A leucine on one of the target's helices lay at the heart of the binding site, ringed by aromatic and aliphatic side chains from an antibody heavy chain. The target was a hemoglobin from Bacteroidota, possibly a single domain of it, and the binder was an antibody Fv. Every gain, loss and neutral result described here was a computational estimate, as was every structure.

Target sequence: MTIQEINIVKRTWKLLRDVDPQLLGDVFYRRLFLTYPSVRPMFREPMTTQYHKFVDMLSLIVSRIDRPEEVMSEIAQLAQRHERYGVKPEHYPVVGETLLWTLEQGLGNQWNNDVKQAWEACYQTLVQAMLEKA

Starting design: VH: QVQLVQSGAEVKKPGSSVKVSCKASGGSFRKNGIHWVRQAPGQGLEWMGGIFPIFNITYYNQRFKGRVTITADESTSTAYMELSSLRSEDTAVYYCARKEIRGDYYIGLGYWGQGTLVTVSS VL: DIVMTQTPLSLSVTPGQPASISCRSSQSLLLSNGNNSLHWYLQKPGQSPQLLIYFASKRYSGVPDRFSGSGSGTDFTLKISRVEAEDVGVYYCMQNLQKPYTFGQGTKLEIK

Predicted starting complex, target first:
């Protein structure tokens, strides 16, 4: 990722970071299941647990996006959990699309093509790291 | 500084409706939700629901299903709670409240309005 | 719904003496980050509730250090080391782990 892309991701996440994680998670998973109902059975835990895990993971990644080596153990643990739950490489584009949609809704008029491209780069960096550690 | 100011006390007849307003100042109205909590005389606190303008989403306690409507007007930073089909047991003080944030988590209802007494009597 | 149970429902305390209030939840309030989604409020006579303790053990701004909270999972305790006249009111525990948010029944603290 470029320095500009990193700065955009950190700045825009700061605008959403203090939103209720239960709300942010609910919006994300409602969209995911509406758009891709076939992934619903892969979520075996209570959804409340998933909301907090989603937000916690996103915050961790964004805080370390300029030094990804500092979170490699957490990324590896995340990748192993997804493999145990049956998450496959074809699921990551679906999750990424849903994430970008959620960010667009939350950021409103702060969302533009530069923000979209920065978050796409951020998500692809995470996916590449997860696939390498799986 | 966050402040929540509610509309005044109301006396209502059974079967009617009441609409209580809550004007917020300080902080981001869009990003923060407004919750409604009621307290019957001599009783405890009961969460009724909440609205989150950032995603235009509203949550309701199932105990009030079909009788409560929570709305918000971002241009005036005001939330509303309307309770329909009023009964004498709906006599209560109705509070609006807002969560406070520490770090990346909401830490409970840190800001409260002054309360609105709604009296339902025949 | 998560049921919150407080004991005792009423306390009468001599000024300067300690007080202890228990709160039990019907399921764990522990978050993945180690915090418990459990908060304590005081409602003084004629006033709105005010936040005292958040995340089970952390004092809110301006709360005297004679107030302390402890516990994890399903069992929580609020303690007042030396009760003062201004501590009179009703104490509530509340969970916001999941909707609907629920409160304990309240514990009325009175001065002897």
């Amino acid at each position: 990722m470029t320095i500009q892309e990193i700065n955009i991701v950190k700045r825009t996440w700061k605008l959403l970071r203090d939103v209720d994680p239960q709300l942010l998670g609910d919006v994300f998973y409602r969209r995911l299941f509406l758009t891709y109902p076939s992934v619903r059975p892969m979520f075996r835990e209570p959804m409340t647990t998933q909301y907090h895990k989603f937000v916690d993971m996103l915050s961790l990644i964004v805080s370390r996006i300029d030094r990804p080596e500092e979170v490699m153990s957490e990324i590896a643990q995340l990748a192993q959990r997804h493999e145990r739950y049956g998450v496959k490489p074809e699921h990551y584009p679906v999750v990424g699309e849903t994430l970008l949609w959620t960010l667009e809704q939350g950021l409103g008029n702060q969302w533009n093509n530069d923000v979209k491209q920065a978050w796409e780069a951020c998500y692809q960096t995470l996916v590449q790291a997860m696939l390498e550690k799986a | 500084q966050v402040q929540l100011v509610q509309s005044g006390a109301e006396v209502k007849k059974p079967g009617s409706s009441v609409k209580v307003s809550c004007k917020a100042s300080g902080g981001s109205f869009r990003k923060n939700g407004i919750h409604w909590v009621r307290q019957a005389p001599g009783q405890g606190l009961e969460w009724m629901g909440g609205i989150f303008p950032i995603f235009n989403i509203t949550y309701y306690n199932q105990r009030f299903k079909g009788r409560v409507t929570i709305t918000a007007d971002e241009s005036t930073s005001t939330a509303y709670m309307e309770l329909s089909s009023l009964r004498s047991e709906d006599t209560a003080v109705y509070y609006c409240a807002r969560k406070e944030i520490r770090g990346d988590y909401y830490i409970g209802l840190g800001y409260w309005g002054q309360g609105t007494l709604v009296t339902v009597s025949s | 719904d998560i049921v919150m149970t407080q004991t005792p429902l009423s306390l009468s305390v001599t000024p300067g003496q300690p007080a202890s209030i228990s709160c039990r939840s019907s399921q764990s309030l522990l978050l993945s980050n180690g915090n418990n989604s459990l908060h304590w409020y005081l409602q003084k006579p004629g006033q709105s509730p005010q936040l005292l303790i958040y995340f089970a053990s952390k004092r809110y701004s301006g709360v005297p250090d004679r107030f302390s909270g402890s516990g994890s999972g399903t069992d929580f305790t609020l303690k007042i080391s030396r009760v003062e006249a201004e501590d009179v009111g009703v104490y509530y525990c509340m969970q916001n782990l999941q909707k609907p948010y629920t409160f304990g029944q309240g514990t009325k603290l009175e001065i002897k």

Residues are numbered sequentially along each chain, not by an antibody scheme, and binder residues are marked heavy or light.

In the starting model, that leucine, target Leu23, lay against Phe52, Phe55, Ile57 and Tyr59 of heavy CDR-H2. Nearby, target Arg17, Asp18 and Asp20 formed salt bridges with heavy Asp104, Lys31 and Lys99, respectively. The light chain met target Gln22, His52 and Asp56. Each variant was made from the running best and compared with it, beginning with the starting design.

Heavy Y106F removed the hydroxyl from a CDR-H3 tyrosine that hydrogen-bonded to the backbone of target Asp18 and rested against Val19 and Asp20. The variant was about as good a predicted binder as the start, which was retained. The phenylalanine lay along the target from Asp18 to Pro21, so ring packing may have made up for the missing hydrogen bond.

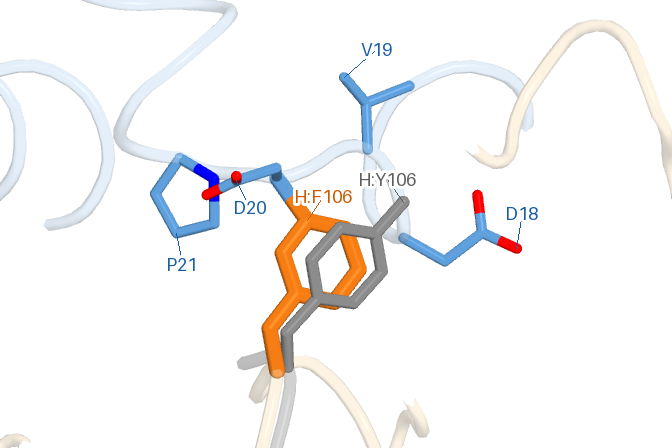
Heavy Y106F beside target Asp18, Val19, Asp20 and Pro21, with the old side chain in gray, the new one in orange and target residues in blue. The close-ups each come from a single predicted structure, whose polar contacts are dashed; the text goes by what most predictions agree on, which may be fewer bonds.

Heavy Y59D replaced a CDR-H2 tyrosine that touched target Leu23 and Asp26 and hydrogen-bonded to the latter. This gave a poorer predicted binder. The aspartate could not be placed reliably, but it probably gave up the ring's packing while bringing a negative charge near target Asp26.

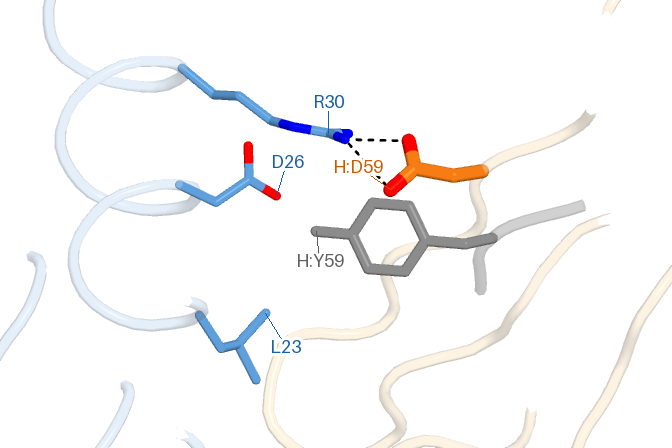
Heavy Y59D with target Leu23, Asp26 and Arg30.

In CDR-L3, light L97F changed a leucine whose contact was a backbone hydrogen bond to target Gln22. The variant was a better predicted binder and became the running best. Phenylalanine kept that bond and also leaned against target Thr48, suggesting that the larger, flat side chain reached surface the leucine had left uncovered.

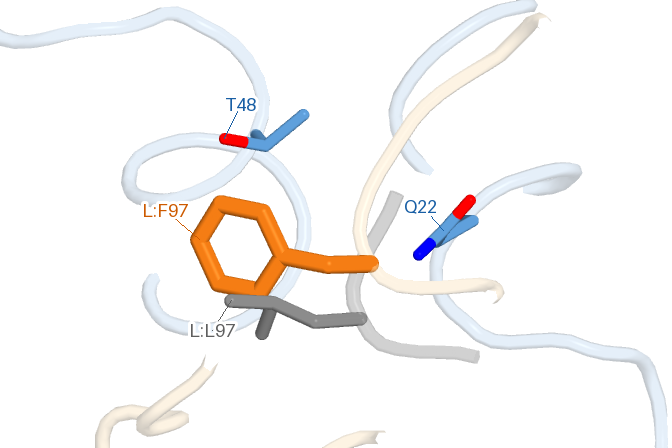
Light L97F with target Gln22 and Thr48.

Heavy F52Y added a hydroxyl to a CDR-H2 ring that sat against target Leu23. The result was neither a better nor a poorer predicted binder, and phenylalanine stayed. Tyrosine made the same contact, with its hydroxyl apparently finding no partner on the target.

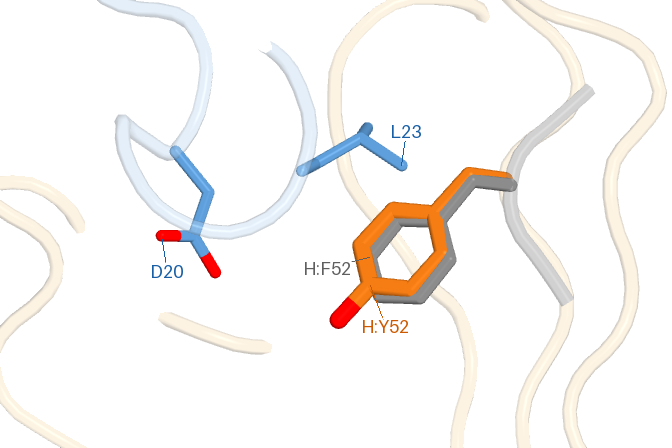
Heavy F52Y near target Asp20 and Leu23.

Heavy D104F put an aromatic ring in place of the CDR-H3 aspartate that formed a salt bridge with target Arg17. It was a far poorer predicted binder. The ring had no well-defined position, and loss of the charge pair was the likeliest cause, since phenylalanine cannot balance an arginine's charge as a carboxylate does.

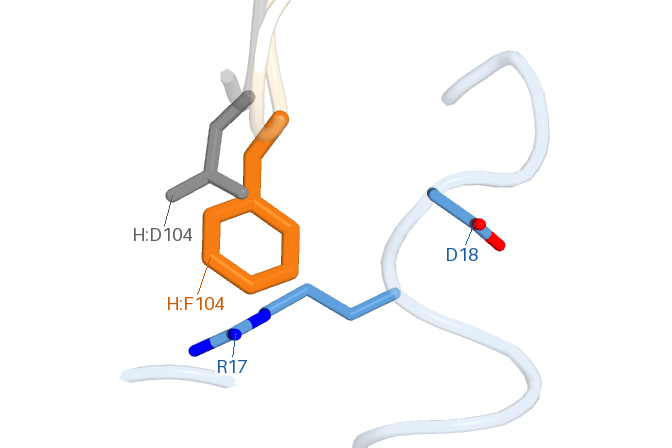
Heavy D104F, laid onto the earlier design's pose, with target Arg17 and Asp18.

In CDR-H1, heavy R30Q exchanged an arginine that hydrogen-bonded to the backbone of target Gln105 and Gly106, at the end of a helix. A poorer predicted binder resulted, and the glutamine's placement was uncertain. The exposed carbonyls at a helix's C-terminal end suit a positively charged donor, and the shorter, neutral amide may have served them less well.

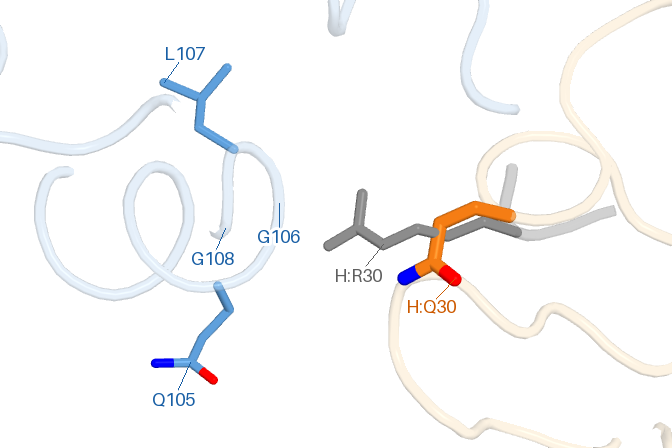
Heavy R30Q beside target Gln105, Gly106, Leu107 and Gly108.

Heavy Y59Q substituted a neutral amide for the tyrosine that lay against target Leu23 and bonded to Asp26. This variant was a far poorer predicted binder than the running best. The model left the glutamine unsettled. Because glutamine is uncharged and can donate hydrogen bonds, the result pointed to the tyrosine's ring and reach as important, beyond any need to avoid a negative charge.

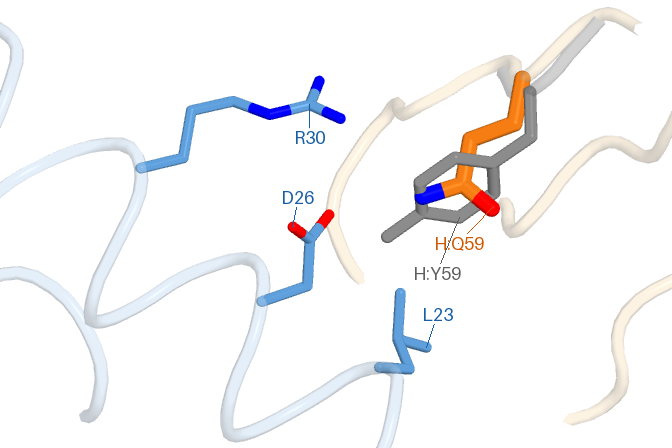
Heavy Y59Q, laid onto the earlier design's pose, with target Leu23, Asp26 and Arg30.

Light F97R replaced the phenylalanine that touched target Thr48 and bonded through its backbone to Gln22. The mutation made for a much poorer predicted binder. Arginine took up no dependable position, and a flexible, charged chain was probably a poor substitute for a nonpolar ring against the threonine.

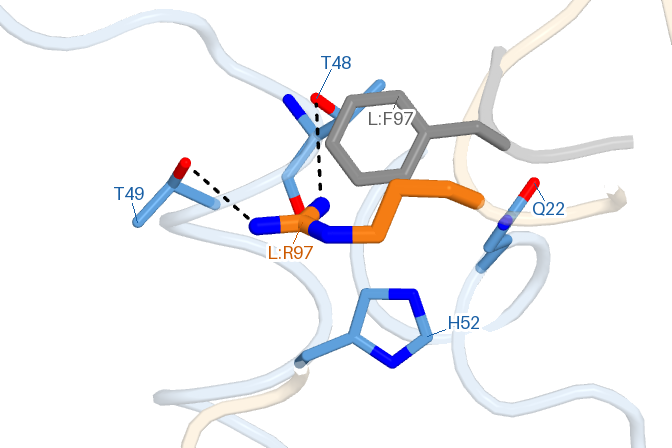
Light F97R with target Gln22, Thr48, Thr49 and His52.

Light S37F enlarged a CDR-L1 serine that had no consistent contact with the target. It was a better predicted binder, and the mutation joined light L97F in the running best. The new ring packed against target His52, plausibly filling a gap that serine was too small to span. Across the interface, heavy Lys31 also gained a contact with target Val19.

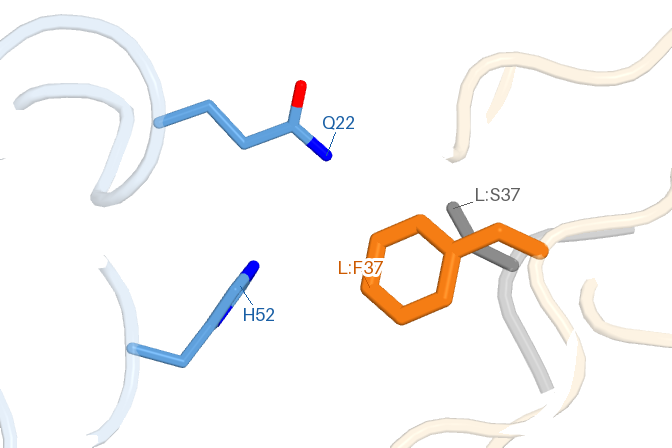
Light S37F with target Gln22 and His52.

Heavy F52Y was tried again on this new background, where the phenylalanine still rested on target Leu23. Once more it was a comparable predicted binder and was not carried forward. The tyrosine kept the leucine contact, which suggested that the shared ring was what counted.

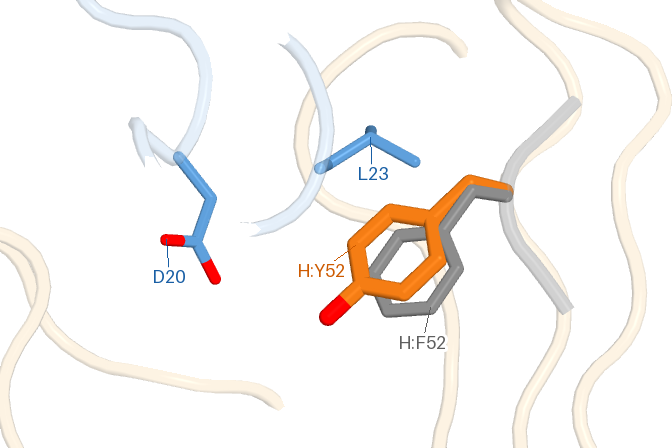
Heavy F52Y alongside target Asp20 and Leu23.

Heavy K31Y altered a CDR-H1 lysine that paired with target Asp18, hydrogen-bonded to the backbone of Leu15 and lay against Val19. The variant was a far poorer predicted binder, with no clear placement for the tyrosine. Lysine seemed well matched here because its charged tip could serve both a carboxylate and a carbonyl, while its hydrocarbon stem could cover the valine.

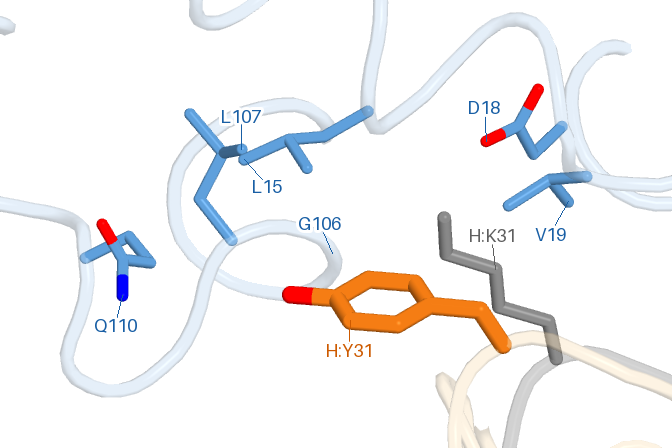
Heavy K31Y among target Leu15, Asp18, Val19, Gly106, Leu107 and Gln110.

Heavy Y59D was also repeated, again removing the tyrosine that engaged target Leu23 and Asp26. Against the current running best, it was a far poorer predicted binder. The aspartate's position was again unresolved, consistent with a need for the ring, although the contacts did not explain why the penalty was larger this time.

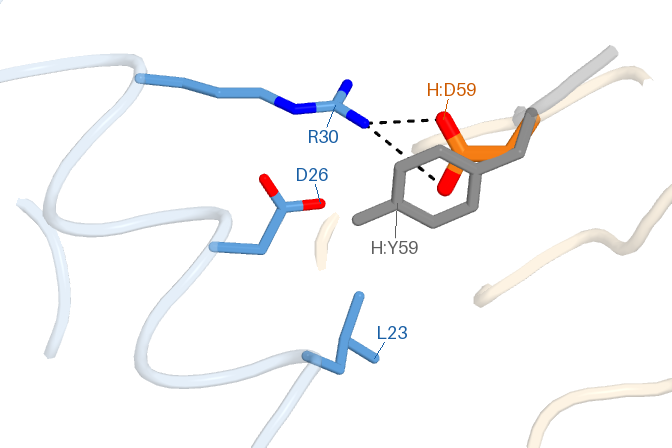
Heavy Y59D alongside target Leu23, Asp26 and Arg30.

In CDR-H3, heavy I101K replaced an isoleucine that only grazed target Asp18. This produced a better predicted binder, which became the running best. The lysine packed against Asp18, and light Leu31 gained a contact with target Thr49. A long, positive side chain probably suited this acidic stretch, though the model showed no salt bridge from the new lysine.

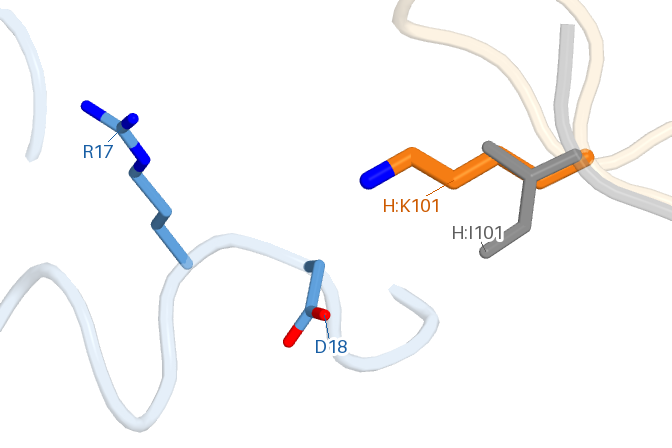
Heavy I101K with target Arg17 and Asp18.

Heavy I57D introduced an acid at a CDR-H2 isoleucine that by now rested against target Arg30. The variant was a much poorer predicted binder. The aspartate formed a salt bridge with that arginine, but it also sat close to target Asp26. Elsewhere, heavy Tyr59 lost its contact with target Leu23 and heavy Lys31 its contact with target Val19, while light Phe97 regained a backbone hydrogen bond to target Gln22. Repulsion and lost packing probably outweighed the new bonds, a reminder to consider every charge near a potential salt bridge.

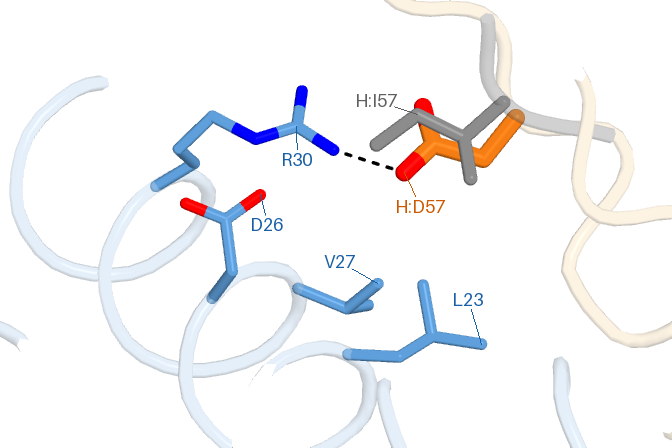
Heavy I57D with target Leu23, Asp26, Val27 and Arg30.

Light F97Y added a hydroxyl to the phenylalanine, which in the running best both lay against target Thr48 and made a backbone hydrogen bond to it. The outcome was a poorer predicted binder. Tyrosine preserved both interactions, so the contacts did not account for the loss. One possibility was that the hydroxyl shed water without gaining a partner.

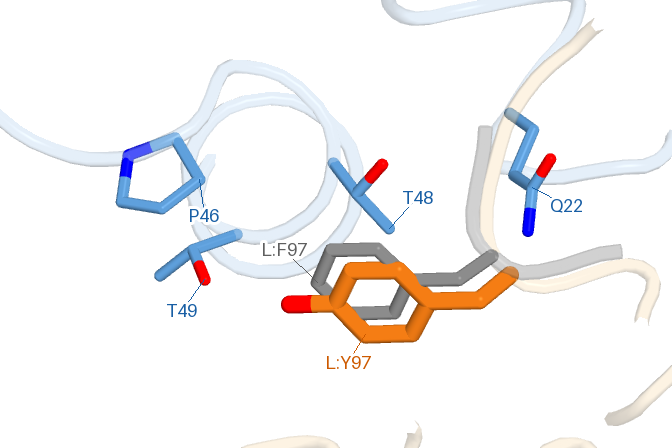
Light F97Y with target Gln22, Pro46, Thr48 and Thr49.

Heavy I57P swapped the isoleucine touching target Arg30 for proline. It was a poorer predicted binder. The proline only brushed target Leu23 and Val27, although heavy Phe55 picked up a contact with target Thr102. As with aspartate, losing the isoleucine's nonpolar bulk may have mattered, and proline could also have constrained the backbone unfavorably.

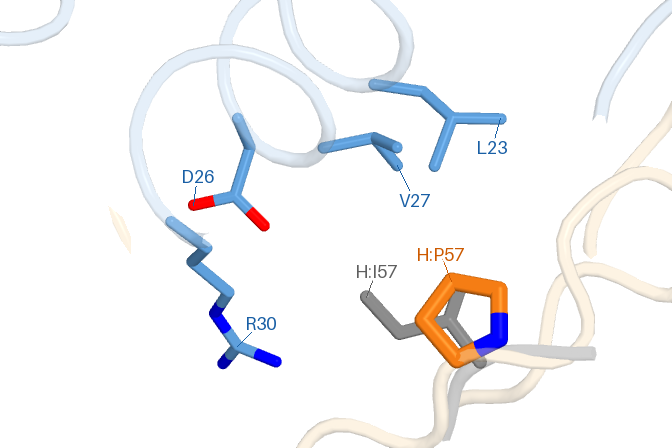
Heavy I57P with target Leu23, Asp26, Val27 and Arg30.

The best design overall carried light L97F, light S37F and heavy I101K. It was a far better predicted binder than the start, and its interface was modelled with moderate confidence.

Final design: VH: QVQLVQSGAEVKKPGSSVKVSCKASGGSFRKNGIHWVRQAPGQGLEWMGGIFPIFNITYYNQRFKGRVTITADESTSTAYMELSSLRSEDTAVYYCARKEKRGDYYIGLGYWGQGTLVTVSS VL: DIVMTQTPLSLSVTPGQPASISCRSSQSLLLSNGNNFLHWYLQKPGQSPQLLIYFASKRYSGVPDRFSGSGSGTDFTLKISRVEAEDVGVYYCMQNFQKPYTFGQGTKLEIK

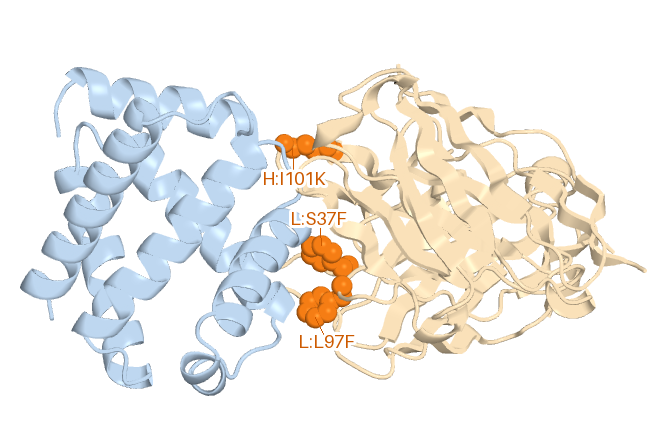
The whole final complex, with the target in pale blue, the binder in pale orange and the side chains that differ from the start as orange spheres.

Around target Leu23, the predictions favored an aromatic and nonpolar CDR-H2 surface. This meant tyrosine at heavy 59, reaching target Asp26, either phenylalanine or tyrosine at heavy 52, and isoleucine at heavy 57. Heavy Ile54 and Phe55 extended the surface toward target Gly106 but were never varied. On the light chain, phenylalanine was favored at both 37 and 97, against target His52 and Thr48, respectively.

Facing target Asp18 and Asp20, the predictions favored lysines at heavy 31 and 101, alongside the untested heavy Lys99, with either tyrosine or phenylalanine at heavy 106. They also favored keeping heavy Asp104 and heavy Arg30, although neither showed a steady contact in the final model. The changes to avoid were trading salt-bridging residues for aromatic rings, replacing heavy Tyr59 with a smaller polar residue, placing an acid near target Asp26, putting proline at heavy 57, and adding a charge or hydroxyl at light 97.